# Fitting a helical minibinder to programmed cell death protein 5

Target, programmed cell death protein 5 from an unclassified Amoebophrya: MDAREEAHAKQAAQMQHSQEQQMEAMKAQREQQEARENQKKMIIRQLLEPEALERLSRIGLVKKEKQDAIEEAIIRKVQAGALSTKMDDNTLVKMIDELDASSANSRNVKIQRKRQDSDDDLDLDD

Starting binder, 64 residues: SSESSEEERRQQIAFLQSMIQGLREKLEELKSQPPSPETAAKINGLERFISIFEEELRRLLRAQ

Predicted complex (target, then binder):
């Protein structure tokens, strides 16, 4: 085996080792994400009435990202002290409607360039 | 496996402890504000959730 073939084989082995490290890191990241999701669900079960839990579960079957956003919003409410009792189904629906409306309004405000916040903007001479 | 399940339990314990700590810090913040019916309701709610999470924490600690 000449020197070039040996260097190529060594380079190929190093590349394979690097790929294995990347795959192992991705596996660990996925496992850690699953653990965080399980921790959130442990908390969420204690914050919602059964009917609200069932609705949240159904939402997750259709759109996982929406379920995640709703769970995060609930946790923020508890940490801010804005939730004084377990959330019932009606309160959950209202919060979801507010989240959906806020997303649409935020997009509209972005398109209109936030005219409200430019009252102190004296770029009139530009 | 039993090792994976035991590690998950330890992670859940740590997560609950952190959550309870955060709720207690918010509770103290609210108690330092002027009294009002709204603030009293928030304090009562936080105390209820802290109690619920502490009971869950005790359950996890006993299962070890």

The site comprised a helical stretch of the target from Ala35 to Leu47, another from Ile75 to Ala80, and the loop from Gly81 to Lys86. It offered hydrophobic side chains, including Met42, Ile43, Leu47 and Val78, among polar neighbours. The binder's first helix lay across both helical stretches, while its second met Ile43, Gln46, Leu47 and the loop.

Nothing was measured in a laboratory: all structures were predicted, and each effect was judged by a computed score.

## Step 1. Phe15Gln + Phe49Leu

Binder Phe15, in the first helix, rested against target Gln39 and Ile43. Phe49, in the second, touched target Leu47 and loop residues Leu83 to Lys86. The variant was far inferior to the start by the score and was dropped. It could not be placed reliably on the target. Lost aromatic surface may have been responsible, although neither change was isolated.

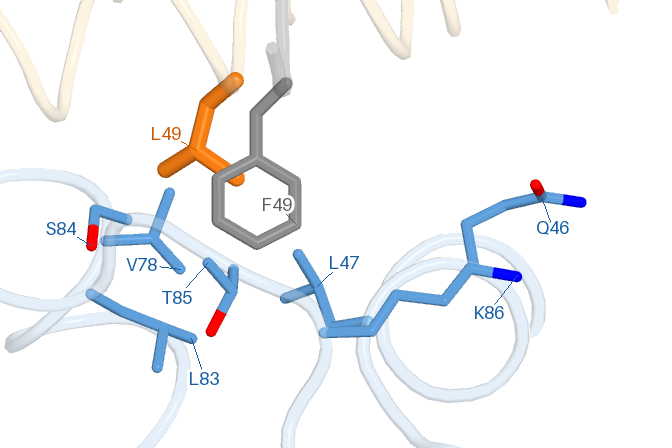
Phe49Leu near target Leu47, Val78 and Leu83 to Lys86, with the old side chain gray, the new one orange and target residues blue. The close-ups each come from a single predicted structure, whose polar contacts are dashed; the discussion ignores those that don't recur across predictions.

## Step 2. Phe53Met + Leu60Tyr

In the binder's second helix, Phe53 contacted target Ile43, Gln46 and Leu47, while Leu60 grazed target Met42. The predicted effect was strongly negative, so the starting design stayed. With no dependable model of the complex, contacts could not show which change did the harm.

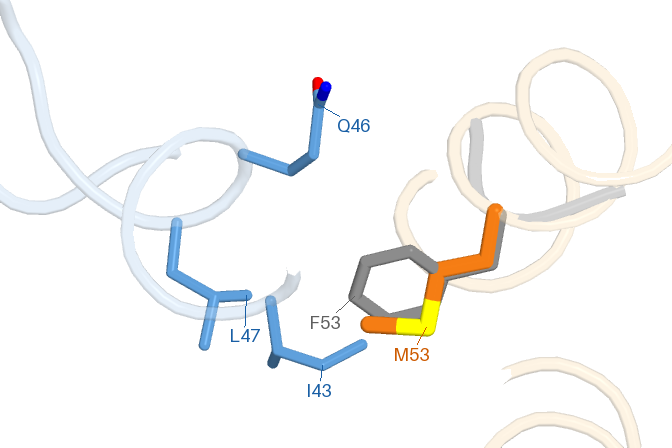
Phe53Met beside target Ile43, Gln46 and Leu47.

## Step 3. Phe15Val

A small branched side chain replaced the binder ring lying against target Gln39 and Ile43. This design was superior by the score and became the best so far. Val15 kept both contacts, and binder Gln11 gained a hydrogen bond to target Gln39. Valine may have preserved the packing while leaving room for the two amides to meet.

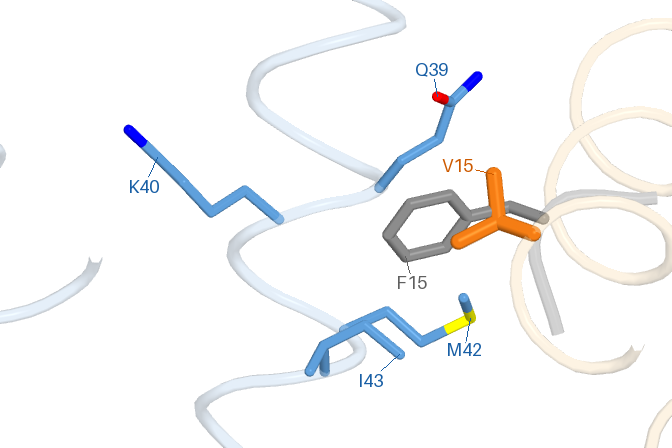
Phe15Val among target Gln39, Lys40, Met42 and Ile43.

## Step 4. Arg48Met + Phe49Val

Binder Arg48 hydrogen-bonded to the backbone of target Ser84, and Phe49 now sat among target Leu47, Val78, Leu83, Thr85 and Lys86. The pair had a negative predicted effect and was discarded. Met48 lay along the loop, but Val49 reached only Leu47 and Val78. The binder shifted, losing its hydrogen bond to target Gln39. Valine was plausibly too short to bridge helices and loop.

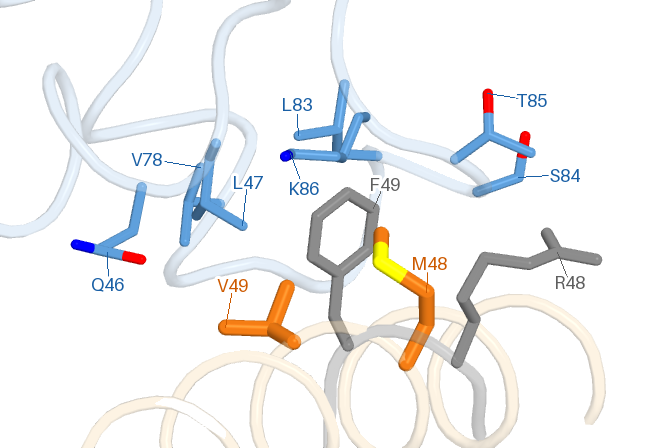
Arg48Met + Phe49Val near target Leu47, Val78 and Leu83 to Lys86.

## Step 5. Gln11Asp + Leu46Val

Binder Gln11 supplied the hydrogen bond to target Gln39, and Leu46 covered target Gly81. The score was essentially unchanged, and neither change was kept. Both shorter side chains only brushed their partners, suggesting that this hydrogen bond alone did not explain the gain in step 3.

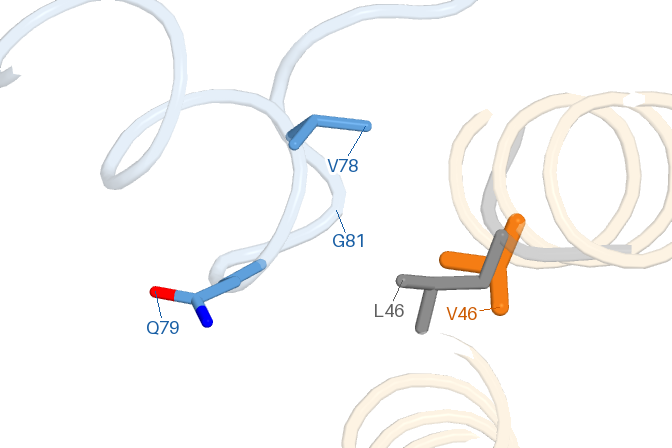
Leu46Val beside target Val78, Gln79 and Gly81.

## Step 6. Val15Thr + Ile52Leu

Binder Val15 touched target Gln39 and Ile43, while Ile52 leaned on target Gln46. By the score, the result was inferior and was set aside. Thr15 hydrogen-bonded to Gln39 and contacted Met42 and Ile43, whereas Leu52 only skimmed Gln46 and Lys86. The cost may have come from burying a hydroxyl group or from looser packing at position 52.

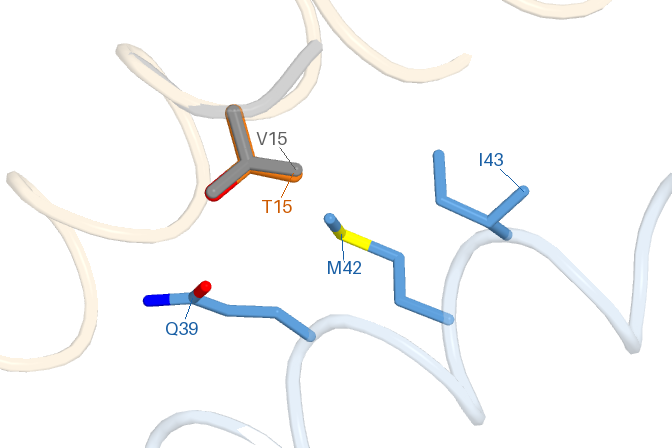
Val15Thr with target Gln39, Met42 and Ile43.

## Step 7. Arg48Tyr

Tyrosine replaced the binder arginine that bonded to the backbone of target Ser84. The predicted effect was neutral, leaving the best design so far in place. Tyr48 rested on target Thr85, apparently trading a hydrogen bond for packing of similar worth.

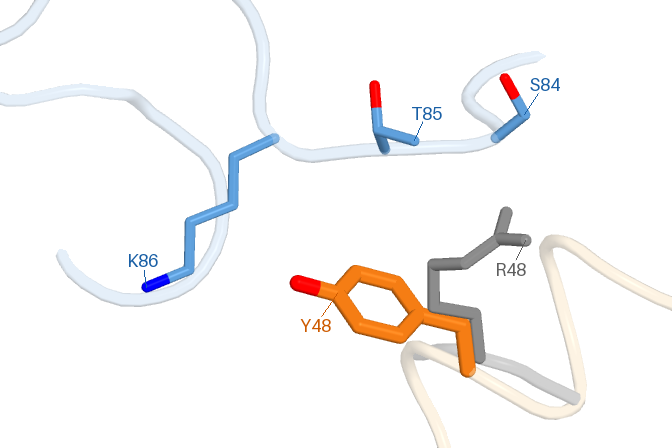
Arg48Tyr beside target Ser84, Thr85 and Lys86.

## Step 8. Met19Phe + Arg48Tyr

Binder Met19, in the first helix, lay between target Ile43 and Gln79, and Arg48 still bonded to target Ser84. The predicted effect was positive, and both changes were carried forward. Phe19 kept methionine's partners and Tyr48 met target Thr85, while binder Val15 lost touch with Ile43. Since Arg48Tyr alone was neutral, Phe19 probably supplied the gain, perhaps because a rigid ring filled the space between the target helices more fully.

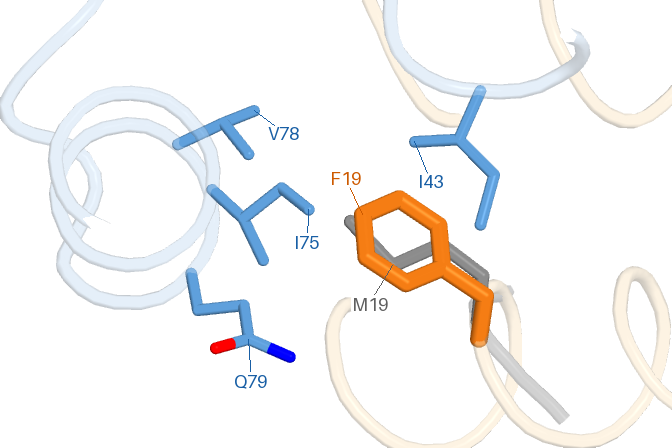
Met19Phe among target Ile43, Ile75, Val78 and Gln79.

## Step 9. Gly45Ala

Binder Gly45, in the second helix, made only glancing contact with target Leu83 and Ser84. Adding a methyl group left the score about level, and glycine stayed. Ala45 touched target Gly81 and Ser84, but binder Glu8 lost its hydrogen bond to target Asn38, possibly offsetting the added packing.

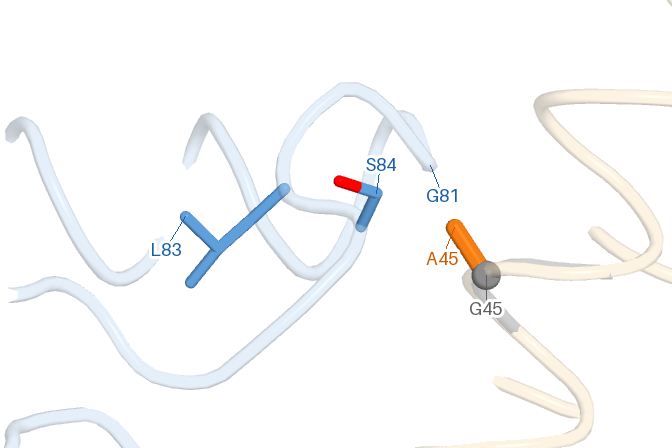
Gly45Ala near target Gly81, Leu83 and Ser84.

## Step 10. Asn44Arg

Binder Asn44, in the second helix, had no consistent partner on the target. The change made no appreciable difference to the score and was not kept. Arginine found no partner either, which likely explained the result.

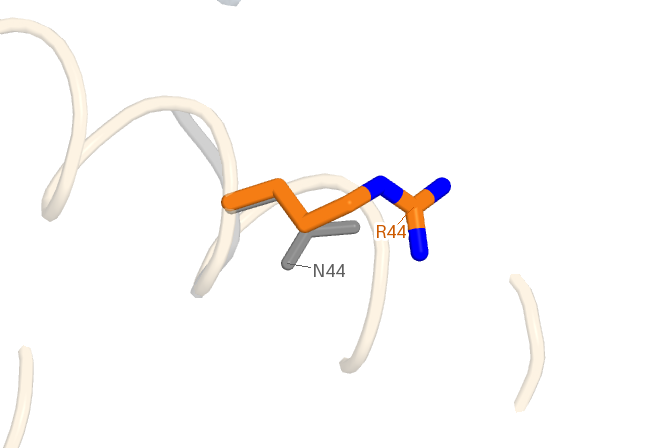
Asn44Arg, with no target residue close enough to draw.

## Step 11. Gly45Ala + Phe53Met

Binder Gly45 bordered the target loop, and Phe53 met target Ile43, Gln46 and Leu47. This variant roughly tied with the best design so far and was not adopted. Ala45 touched Gly81, and Met53 kept Gln46 and Leu47. Binder Glu56 replaced Ile52 against Gln46, perhaps compensating for the missing ring. This tolerance cast suspicion on Leu60Tyr in step 2, although the surrounding design had since changed.

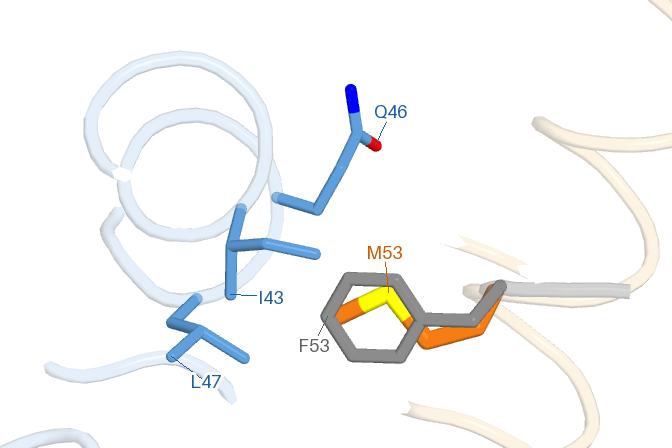
Phe53Met with target Ile43, Gln46 and Leu47.

## Step 12. Ala63Gln

Ala63, near the binder's C terminus, made no lasting contact with the target. The predicted effect was negligible, so alanine remained. Glutamine presumably also lay too far from the site to matter.

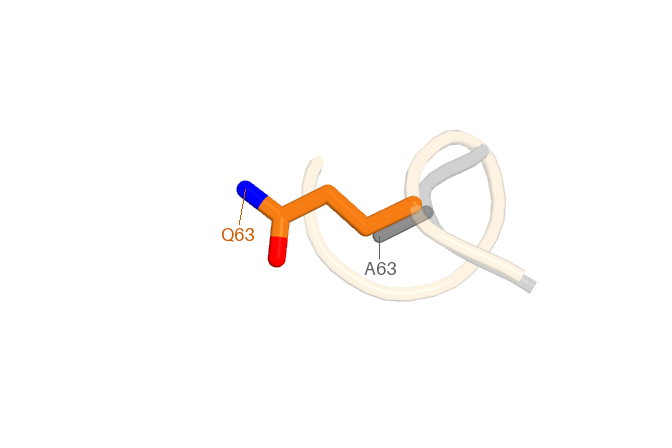
Ala63Gln, with no target residue near enough to show.

## Step 13. Tyr48Leu

Binder Tyr48 lay against target Thr85. Leucine scored about the same and was not retained. It scarcely reached target Ser84 and Thr85, suggesting that close packing here contributed little.

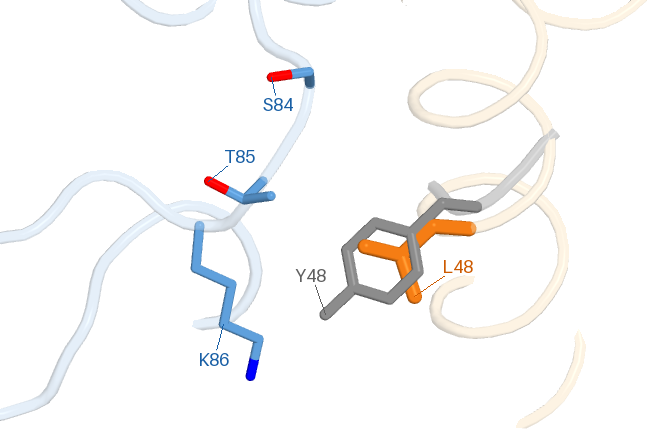
Tyr48Leu beside target Ser84, Thr85 and Lys86.

## Step 14. Ile52Val + Phe53Met

Both binder residues touched target Gln46, and Phe53 also reached Ile43 and Leu47. The pair proved neither superior nor inferior by the score and was left behind. Val52 contacted Gln46 and Lys86, and Met53 contacted Gln46 and Leu47. Binder Glu8 and Gln11 lost their hydrogen bonds, but new packing, including binder Val15 on target Ile43, may have balanced the losses.

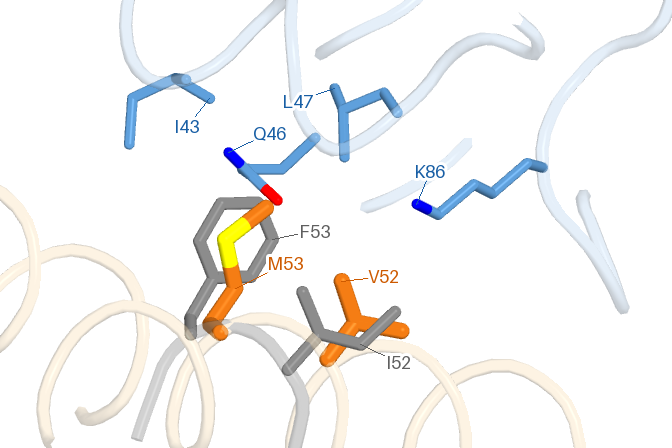
Ile52Val + Phe53Met among target Ile43, Gln46, Leu47 and Lys86.

## Step 15. Glu55Arg

This change reversed the charge of a second-helix binder residue with no stable target contact. The score hardly moved, and glutamate stayed. Arg55 also lacked a partner, so charge here probably mattered little.

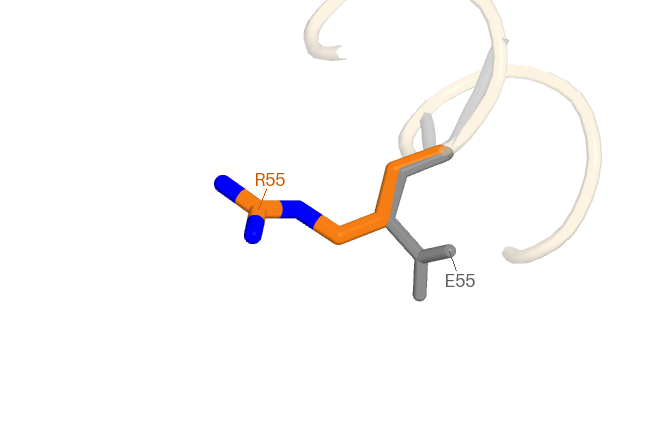
Glu55Arg, with no target residue within drawing range.

## Step 16. Lys42His + Tyr48Gln

Binder Lys42 and Tyr48 rested on target Gly81 and Thr85, respectively. Their replacement was neutral in prediction and was not carried forward. His42 hydrogen-bonded to the Gly81 backbone and touched Ala82, while Gln48 only grazed Ser84. A bond at the rim must compete with water, which may have limited its value.

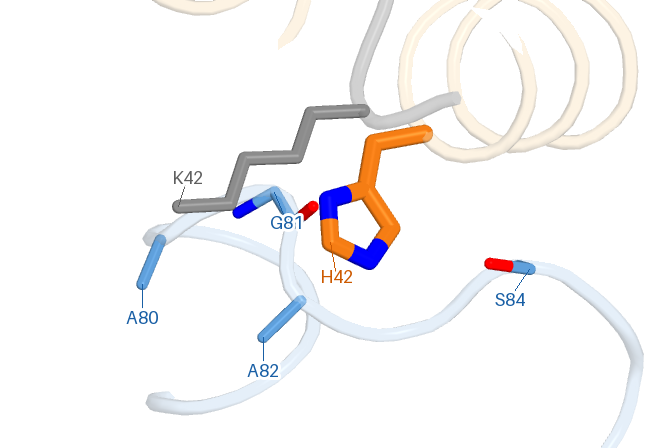
Lys42His near target Ala80, Gly81, Ala82 and Ser84.

## Step 17. Leu16Met + Leu23Val

In the binder's first helix, Leu16 pressed against target Met42, and Leu23 against target Val78 and Gln79. The variant was far inferior by the score and was rejected. Met16 still reached Met42, but Val23 had no regular target contact. Lost reach at position 23 was the likelier cause, though the changes were not tested separately.

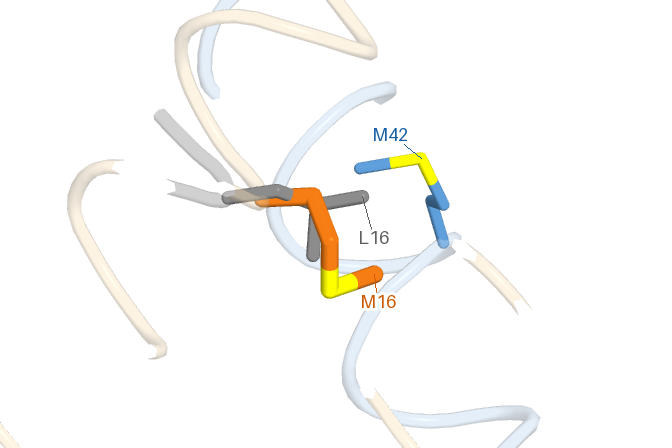
Leu16Met beside target Met42.

## What the target favors

The best design overall, from step 8, carried Phe15Val + Met19Phe + Arg48Tyr: SSESSEEERRQQIAVLQSFIQGLREKLEELKSQPPSPETAAKINGLEYFISIFEEELRRLLRAQ

It was far superior to the start by the score. Its confidently predicted interface included hydrogen bonds from binder Glu8 and Gln11 to target Asn38 and Gln39, and a salt bridge from binder Glu56 to target Arg45.

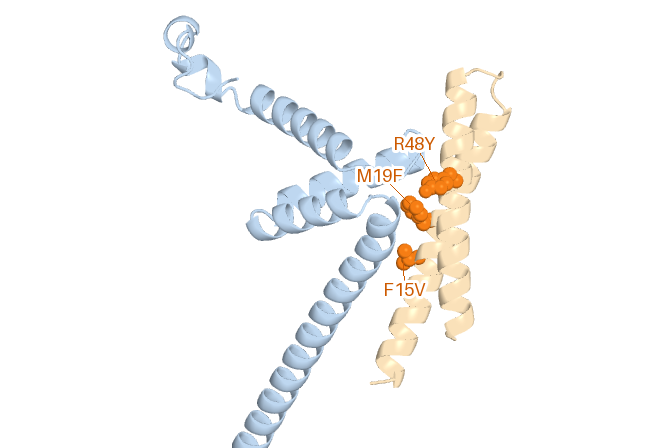
The final complex, with the target pale blue, the binder pale orange and the side chains changed from the start as orange spheres.

The predictions favor a hydrophobic binder face with each side chain sized to its place. On the first helix, that means a small nonpolar Val15 by target Gln39, an aromatic Phe19 between target Ile43 and Gln79, and leucines at 16 and 23 reaching target Met42 and Val78. On the second, they favor Phe49 spanning target Leu47, Val78 and the loop. Branched isoleucine or valine at binder position 52 and phenylalanine or methionine at 53 suit the surface around target Gln46.

Binder position 48 accepts varied chemistry, and the changes at 44, 55 and 63 offered no predicted gain. The predictions argue against shortening binder residues 23 or 49, combining Thr15 with Leu52, and possibly placing tyrosine at 60, although each of these warnings rests on paired changes.